# Designing a minibinder against a Bacillota flavodoxin

The target was a flavodoxin from Bacillota: MVEIVYWSGTGNTEAMASVIEKAVKDEGKEVECVCFENTDADSVAAHDVIIMGCPAMGAEVLEETVVQPFFDELKGKLSGKKVGLFGSYGWGTGEWMENWVAAVKEAGAVFIDPAVIVNGAPEDITDCTALGKAAAALA

The starting design was a 78-residue minibinder: QLSLKEELEIFKKEIKKAYNKMSEEDKKKFKSLMYRQGEAKEESKKFMKKHGISVEKFKYHFKKNSKPLYDHIMNLDQ

Co-folded model of the target and the binder:
């Protein structure tokens, strides 16, 4: 089973999560897609294949009230897990995602390369679909 | 011929001038939009155009280095 957990303010990252979820289902694998607010680190860490989504916030950081504290707790539980990352951005260059990828690797996860980023709305779904397929193959 | 630093400081002053004319509601909205960045890009463009803030200058300076411009905006009430 693939666990997808995300945060989205206005829906761009949520739309990415929906494409990824559909791609996992289309590969015949079980998938759960939940918001960070509706789960906890222990529940997410119970899964072997985890995909996390968060948009670029502020000056290229994770969402600070929900996602960052969640990840701070989760990262100590990621050793050996297969982890993918995704999110939308607006004004920056993807620095938040570069930092997040580095933190996931440092936590000992097997990173599902590449992270998927989209500037604005996810009109081209190719990269999100590929991420879902890659995660399903590992499940 | 202005340096990148000098251009940024001029733009920061333009933003402060626009900000000082905003209602308290619009000041809060501006800061919320700047924090929500990737989730609020199109709404931020509309807001900046409404308040006479150059979207092109914002994109240029934010892409060069997001933190100085972001911190300036978040401290405009200081």
């Amino acid at each position: 089973m693939v666990e997808i957990v995300y945060w989205s303010g206005t829906g761009n990252t949520e739309a990415m999560a929906s494409v990824i979820e559909k791609a996992v289902k289309d590969e015949g694998k079980e998938v759960e897609c939940v918001c960070f607010e509706n789960t906890d680190a222990d529940s997410v860490a119970a899964h072997d294949v985890i995909i996390m989504g968060c948009p670029a916030m502020g000056a290229e950081v994770l969402e600070e009230t929900v996602v960052q504290p969640f990840f701070d707790e989760l990262k100590g539980k990621l050793s050996g897990k297969k982890v993918g990352l995704f999110g939308s951005y607006g004004w920056g260059t993807g620095e938040w995602m570069e930092n997040w990828v580095a933190a996931v690797k440092e936590a000992g996860a097997v990173f599902i390369d590449p992270a998927v980023i989209v500037n604005g709305a996810p009109e081209d779904i190719t990269d999100c679909t590929a991420l879902g397929k890659a995660a399903a193959a590992l499940a | 011929q202005l340096s990148l630093k000098e251009e940024l400081e001029i733009f920061k002053k333009e933003i402060k001038k626009a900000y000082n004319k905003m209602s308290e509601e619009d000041k809060k909205k501006f800061k919320s939009l700047m924090y929500r960045q990737g989730e609020a890009k199109e709404e931020s463009k509309k807001f900046m155009k409404k308040h006479g803030i150059s979207v092109e200058k914002f994109k240029y300076h934010f892409k060069k280095n997001s933190k100085p411009l972001y911190d300036h905006i978040m401290n405009l009430d200081q």

The target site consisted mostly of loops: G9 and T10 beside the helical N12, a stretch from P55 to E64, and G90 to T93, with the strand residues S88, Y89 and N119 nearby. All structures and binding effects described here were computed, not measured. Each round made substitutions in the working design, the best binder up to that point, and was judged against it.

## Round 1: K41->L + M48->L

Both residues lay in binder helix 3 and touched target W91. K41 also hydrogen-bonded to target N119 and the G90 backbone.

The pair pushed predicted binding neither up nor down, and the working design stayed. Both leucines still met target W91, though the lysine's hydrogen bonds were gone. Nonpolar contact may have been enough here.

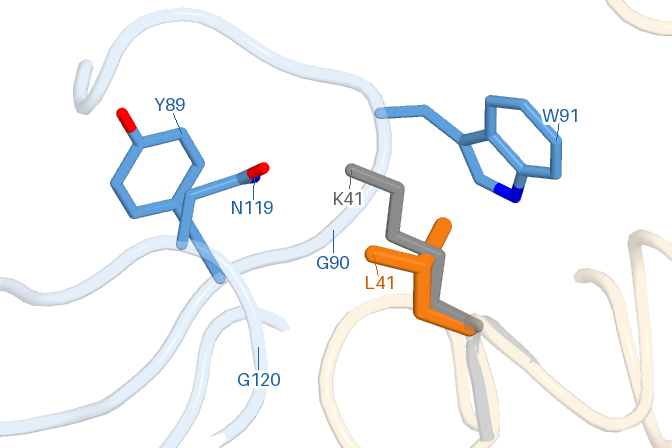
K41->L near target G90, W91 and N119, with the old side chain gray, the new one orange and target residues blue. Each close-up shows one of several predicted models, with close polar atoms joined by dashes; a bond that most other predictions lack is treated as absent in the text.

## Round 2: Q37->G + E39->G + I53->L

In the binder loop after helix 2, Q37 hydrogen-bonded to target E60 and the G58, G90 and W91 backbone. E39 bonded to target S8 through T13 and S88. I53, in another loop, had no steady contact.

Predicted binding deteriorated sharply, and no reliable complex emerged. Removing two well-connected polar side chains was the likely cause.

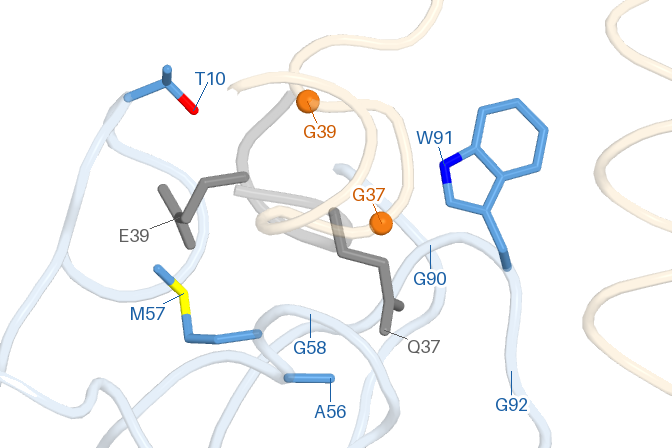
Q37->G and E39->G, overlaid on the earlier pose near target T10, G58 and W91.

## Round 3: K45->Y + K59->W + Y70->L

Binder K45 (helix 3) and K59 (helix 4) flanked target W91, while Y70 (helix 5) rested against target G58 and A59.

Upon these substitutions, the complex was predicted to form far less readily, and its geometry was uncertain. Two added rings may have crowded the tryptophan, though losing Y70 could also have mattered.

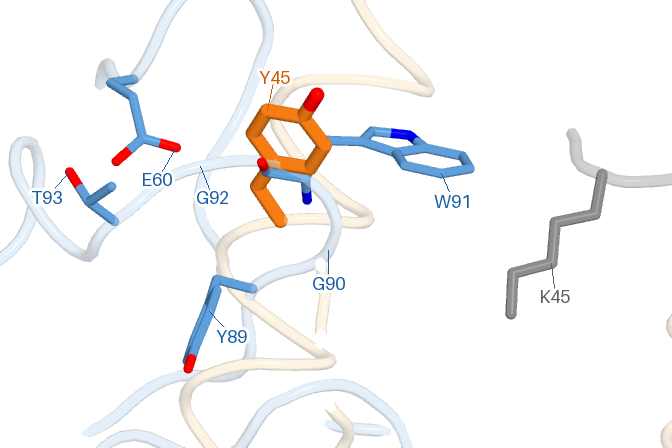
K45->Y, overlaid on the earlier pose near target G90, W91 and G92.

## Round 4: Y35->H + F58->L

Binder Y35, in helix 2, lay against target M57 and hydrogen-bonded to the G58 and E64 backbone. F58, in helix 4, touched target W91.

This variant was probably looser than the working design, according to the prediction. L58 still reached target W91, but H35 lost the bond to target E64, perhaps because histidine is shorter. Binder Q37 also let go of target E60.

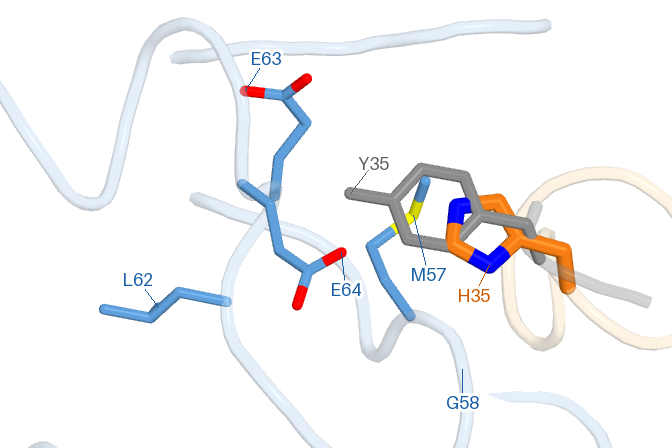
Y35->H near target M57, G58 and E64.

## Round 5: Q37->K + F58->Y

Binder Q37 bridged the target's G58 and W91 loops, and F58 sat against that tryptophan.

The substitutions pushed predicted binding steeply downward, leaving no trustworthy placement. Lysine cannot both donate and accept hydrogen bonds as glutamine does, and the added hydroxyl at 58 may have fitted poorly.

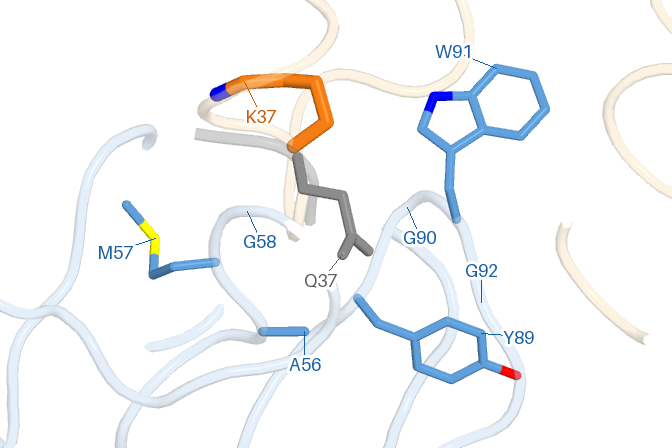
Q37->K near target G58, G90 and W91.

## Round 6: Y35->F + E39->D + K63->R

Binder Y35 reached the target E64 backbone, and E39 bonded to target S8 through T13 and S88. K63, in helix 4, only grazed target W91 and T93.

Modelled binding deteriorated. R63 settled against target G92 and T93, but F35, lacking a hydroxyl, lost target E64, and the shorter D39 lost target T10 and S88. Those losses probably outweighed the gains.

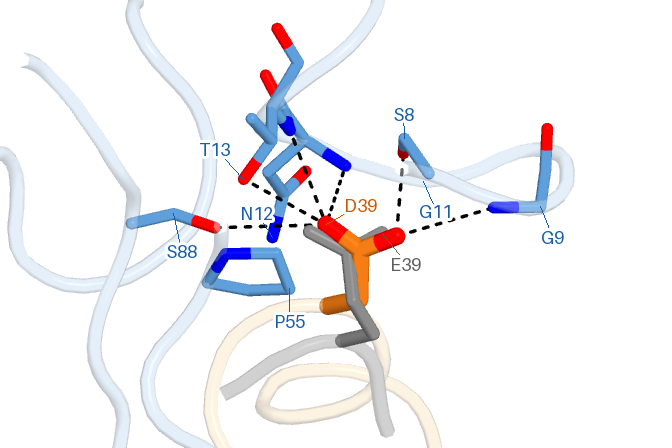
E39->D near target S8, N12, T13 and S88.

## Round 7: L33->E + M34->V

Both positions lay in binder helix 2. L33 had no steady contact, and M34 merely brushed target G58.

With this pair, the modelled complex formed more readily, and the variant became the working design. V34 rested against target W91, which E33 just grazed, and binder R36 gained a hydrogen bond to the target G9 backbone. The new nonpolar contact plausibly helped, although neither substitution was tested alone.

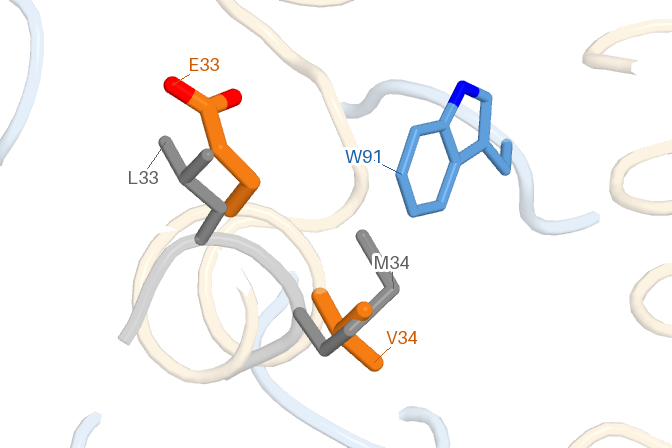
L33->E and M34->V near target W91.

## Round 8: G38->V + F62->Y

G38, in the binder loop, lightly touched target W91. F62, in helix 4, lay against target W91 and G92.

The prediction flagged this pair as much looser. V38 contacted target S88, Y89 and G90, and Y62 bonded to the target G58 backbone, but binder V34 lost target W91 and Q37's contacts shifted. Added bulk may have disturbed the loop's fit.

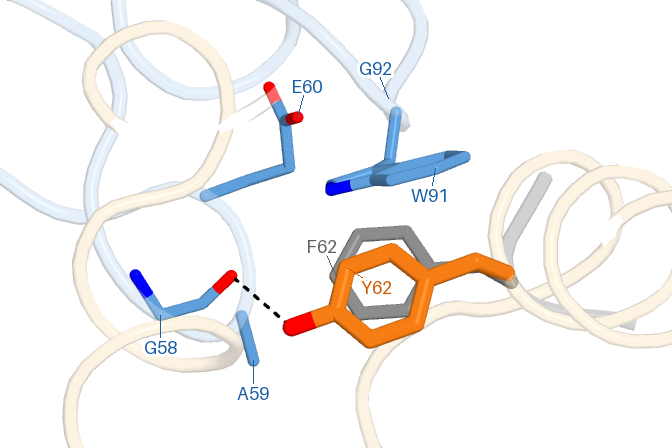
F62->Y near target G58, W91 and G92.

## Round 9: E33->L + Q37->E

Binder E33 skimmed target W91, while Q37 hydrogen-bonded to target E60 and nearby backbone.

These substitutions pushed expected binding far downward. L33 made no lasting contact. E37 still bonded to target backbone but placed its negative charge beside target E60, probably trading a hydrogen bond for repulsion.

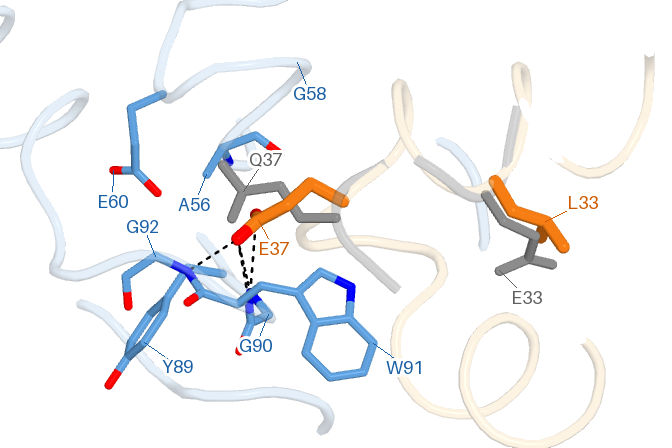
Q37->E and E33->L near target E60, G90 and W91.

## Round 10: E39->L + F58->V + S66->P

Binder E39 hydrogen-bonded to target T10 and S88, F58 touched target W91, and S66, in helix 5, touched target A59.

Computed binding deteriorated greatly. V58 and P66 kept their partners. L39 lay against target S88 and Y89 but could make no side-chain hydrogen bonds, a likely drawback in this polar pocket.

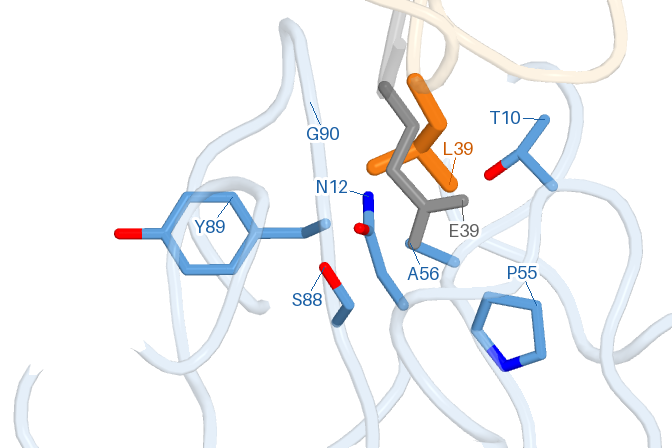
E39->L near target T10, S88 and Y89.

## Round 11: Y35->V + G38->M

Binder Y35 covered target M57 and G58 and bonded to the E64 backbone. G38 made only slight contact with target W91.

Upon this change, the complex was expected to form far less readily, and no dependable arrangement was found. Valine lacks tyrosine's reach, and methionine may have overfilled the space at 38.

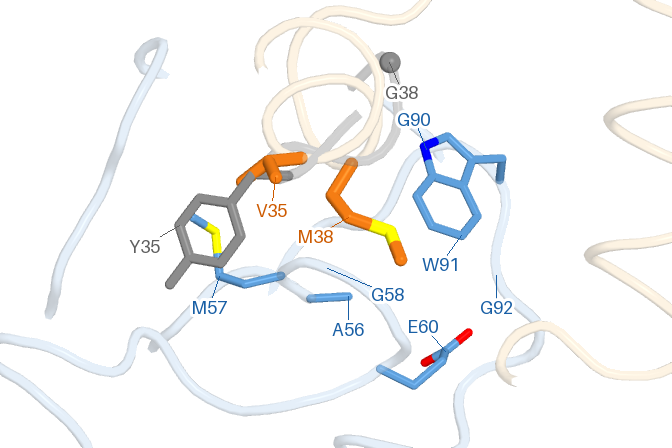
Y35->V and G38->M near target M57, G58 and W91.

## Round 12: Y35->I + F58->L

Binder Y35 spanned target M57 to E64, and F58 met target W91.

This design was predicted to be much looser and could not be placed with confidence. Round 4 had also carried L58, with a smaller loss, hinting that position 35 preferred a ring to a branched aliphatic chain. The working design had changed in between, however.

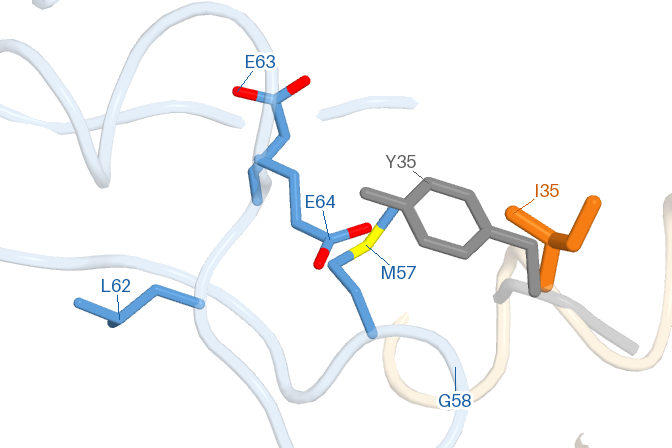
Y35->I near target M57, G58 and E64.

## Round 13: G38->M + K63->E + K67->M

Binder G38 grazed target W91, K63 lay against target W91 and T93, and K67, in helix 5, brushed target A59.

The trio pushed predicted binding strongly downward, with no convincing complex. Crowding at 38 was again a possible cause, as was replacing two positive charges opposite an acidic target.

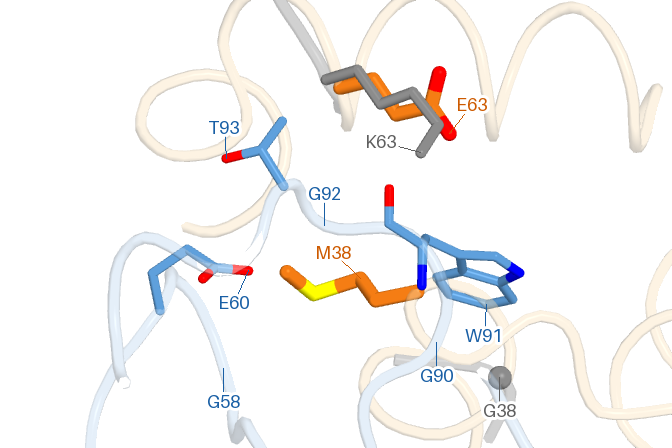
K63->E and G38->M, overlaid on the earlier pose near target E60, W91 and T93.

## Round 14: R36->N + E39->Q

Binder R36, in helix 2, hydrogen-bonded to the target G9 backbone. E39 bonded to target T10 and S88 and, through its own backbone, to N12.

Predicted binding improved, and both substitutions were carried forward. N36 rested against target T10. Q39 kept the bonds to target S88 and N12, touched T10 and Y89, and added a bond to the A56 backbone. An amide has glutamate's reach but can also donate to a carbonyl, which may explain part of the gain.

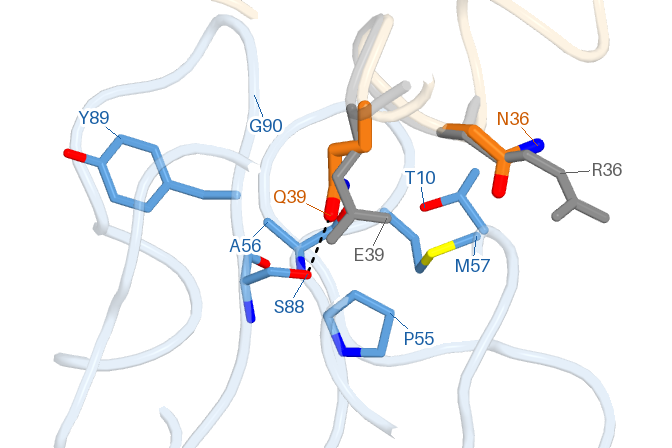
E39->Q and R36->N near target T10, A56, S88 and Y89.

## Round 15: E33->L + F58->M + S66->P

Binder E33 made glancing contact with target W91, F58 lay against it, and S66 touched target A59.

With these three, the complex was computed to form more readily, giving a new working design. L33 and M58 both lay against target W91, P66 kept target A59, and binder A40 gained target T10. A snugger nonpolar enclosure of the tryptophan was a plausible reason. L33 and P66 had appeared in the weaker variants of rounds 9 and 10, which cast suspicion on their companion substitutions there.

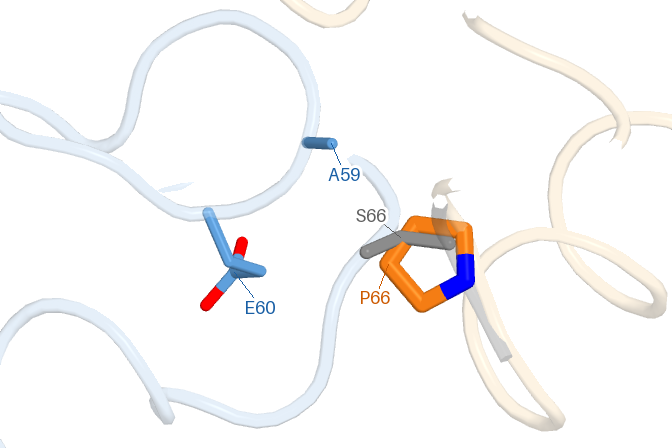
S66->P near target A59 and E60.

## Round 16: Q37->H + Q39->V

Binder Q37 bonded to target E60 and the G58, G90 and W91 backbone. Q39 bonded to target N12, A56 and S88.

The pair was flagged as much looser in the prediction. The binder shifted, H37 kept its bonds to target backbone but lost target E60, and V39 only brushed target W91. Losing the polar anchor at 39 may have let the binder slide.

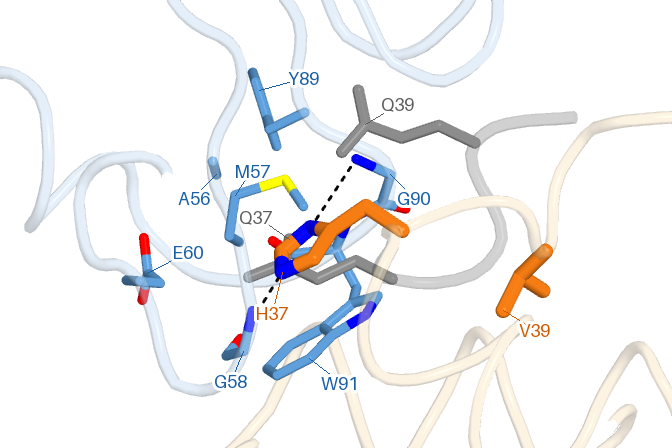
Q37->H and Q39->V near target A56, E60 and W91.

## Round 17: Q37->G + F62->A

Binder Q37 tied the target's G58 and W91 loops together, and F62 lay against that tryptophan.

These substitutions pushed modelled binding far downward. G37 retained just a backbone hydrogen bond to target W91, which A62 still touched, while binder Y35 lost its bond to the target E64 backbone. The smaller residues probably left the interface underfilled.

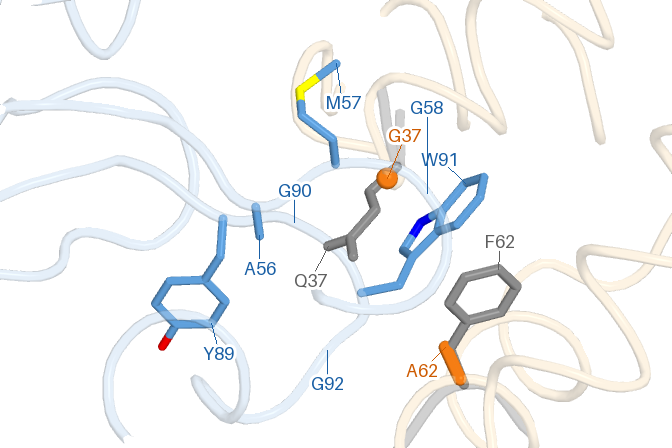
Q37->G and F62->A near target G58, G90 and W91.

## What this target wants from a binder

The best design overall came from round 15: QLSLKEELEIFKKEIKKAYNKMSEEDKKKFKSLVYNQGQAKEESKKFMKKHGISVEKMKYHFKKNPKPLYDHIMNLDQ

It carried M34->V + R36->N + E39->Q + F58->M + S66->P, with position 33 back at leucine. Its interface was modelled with confidence, and its predicted binding was far better than the starting design's.

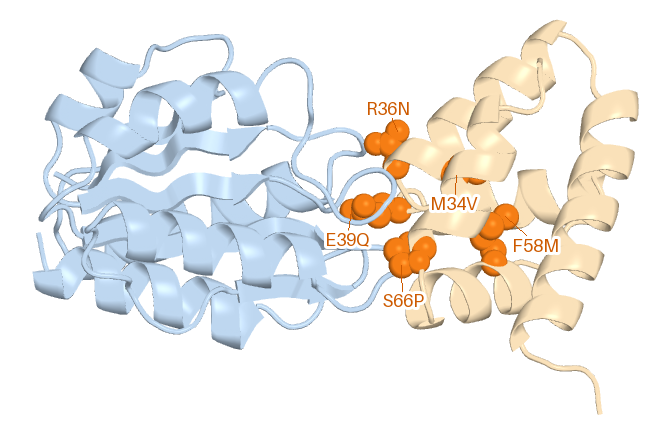
The whole final complex, with the target pale blue, the binder pale orange and side chains that differ from the start as orange spheres.

Because substitutions always came in groups, preferences at single positions remained inferences. The predictions favored enclosing target W91 with nonpolar surface, supplied by binder L33, V34, M48, M58, F62 and the aliphatic part of K59. They also favored a polar binder loop: Q37 to link target E60 with the G58, G90 and W91 backbone, glycine at 38, and Q39 to reach target A56 and S88. At the edges, binder Y35 offered a ring to target M57 and a hydroxyl to E64, N36 met target T10, and P66 and Y70 covered target A59.

The predictions disfavored replacing binder Q37, especially with an acid beside target E60, as well as adding bulk at 38, putting a short or nonpolar residue at 39, or removing the tyrosine at 35. New or enlarged aromatic side chains around target W91 also appeared only in designs predicted to bind much more weakly.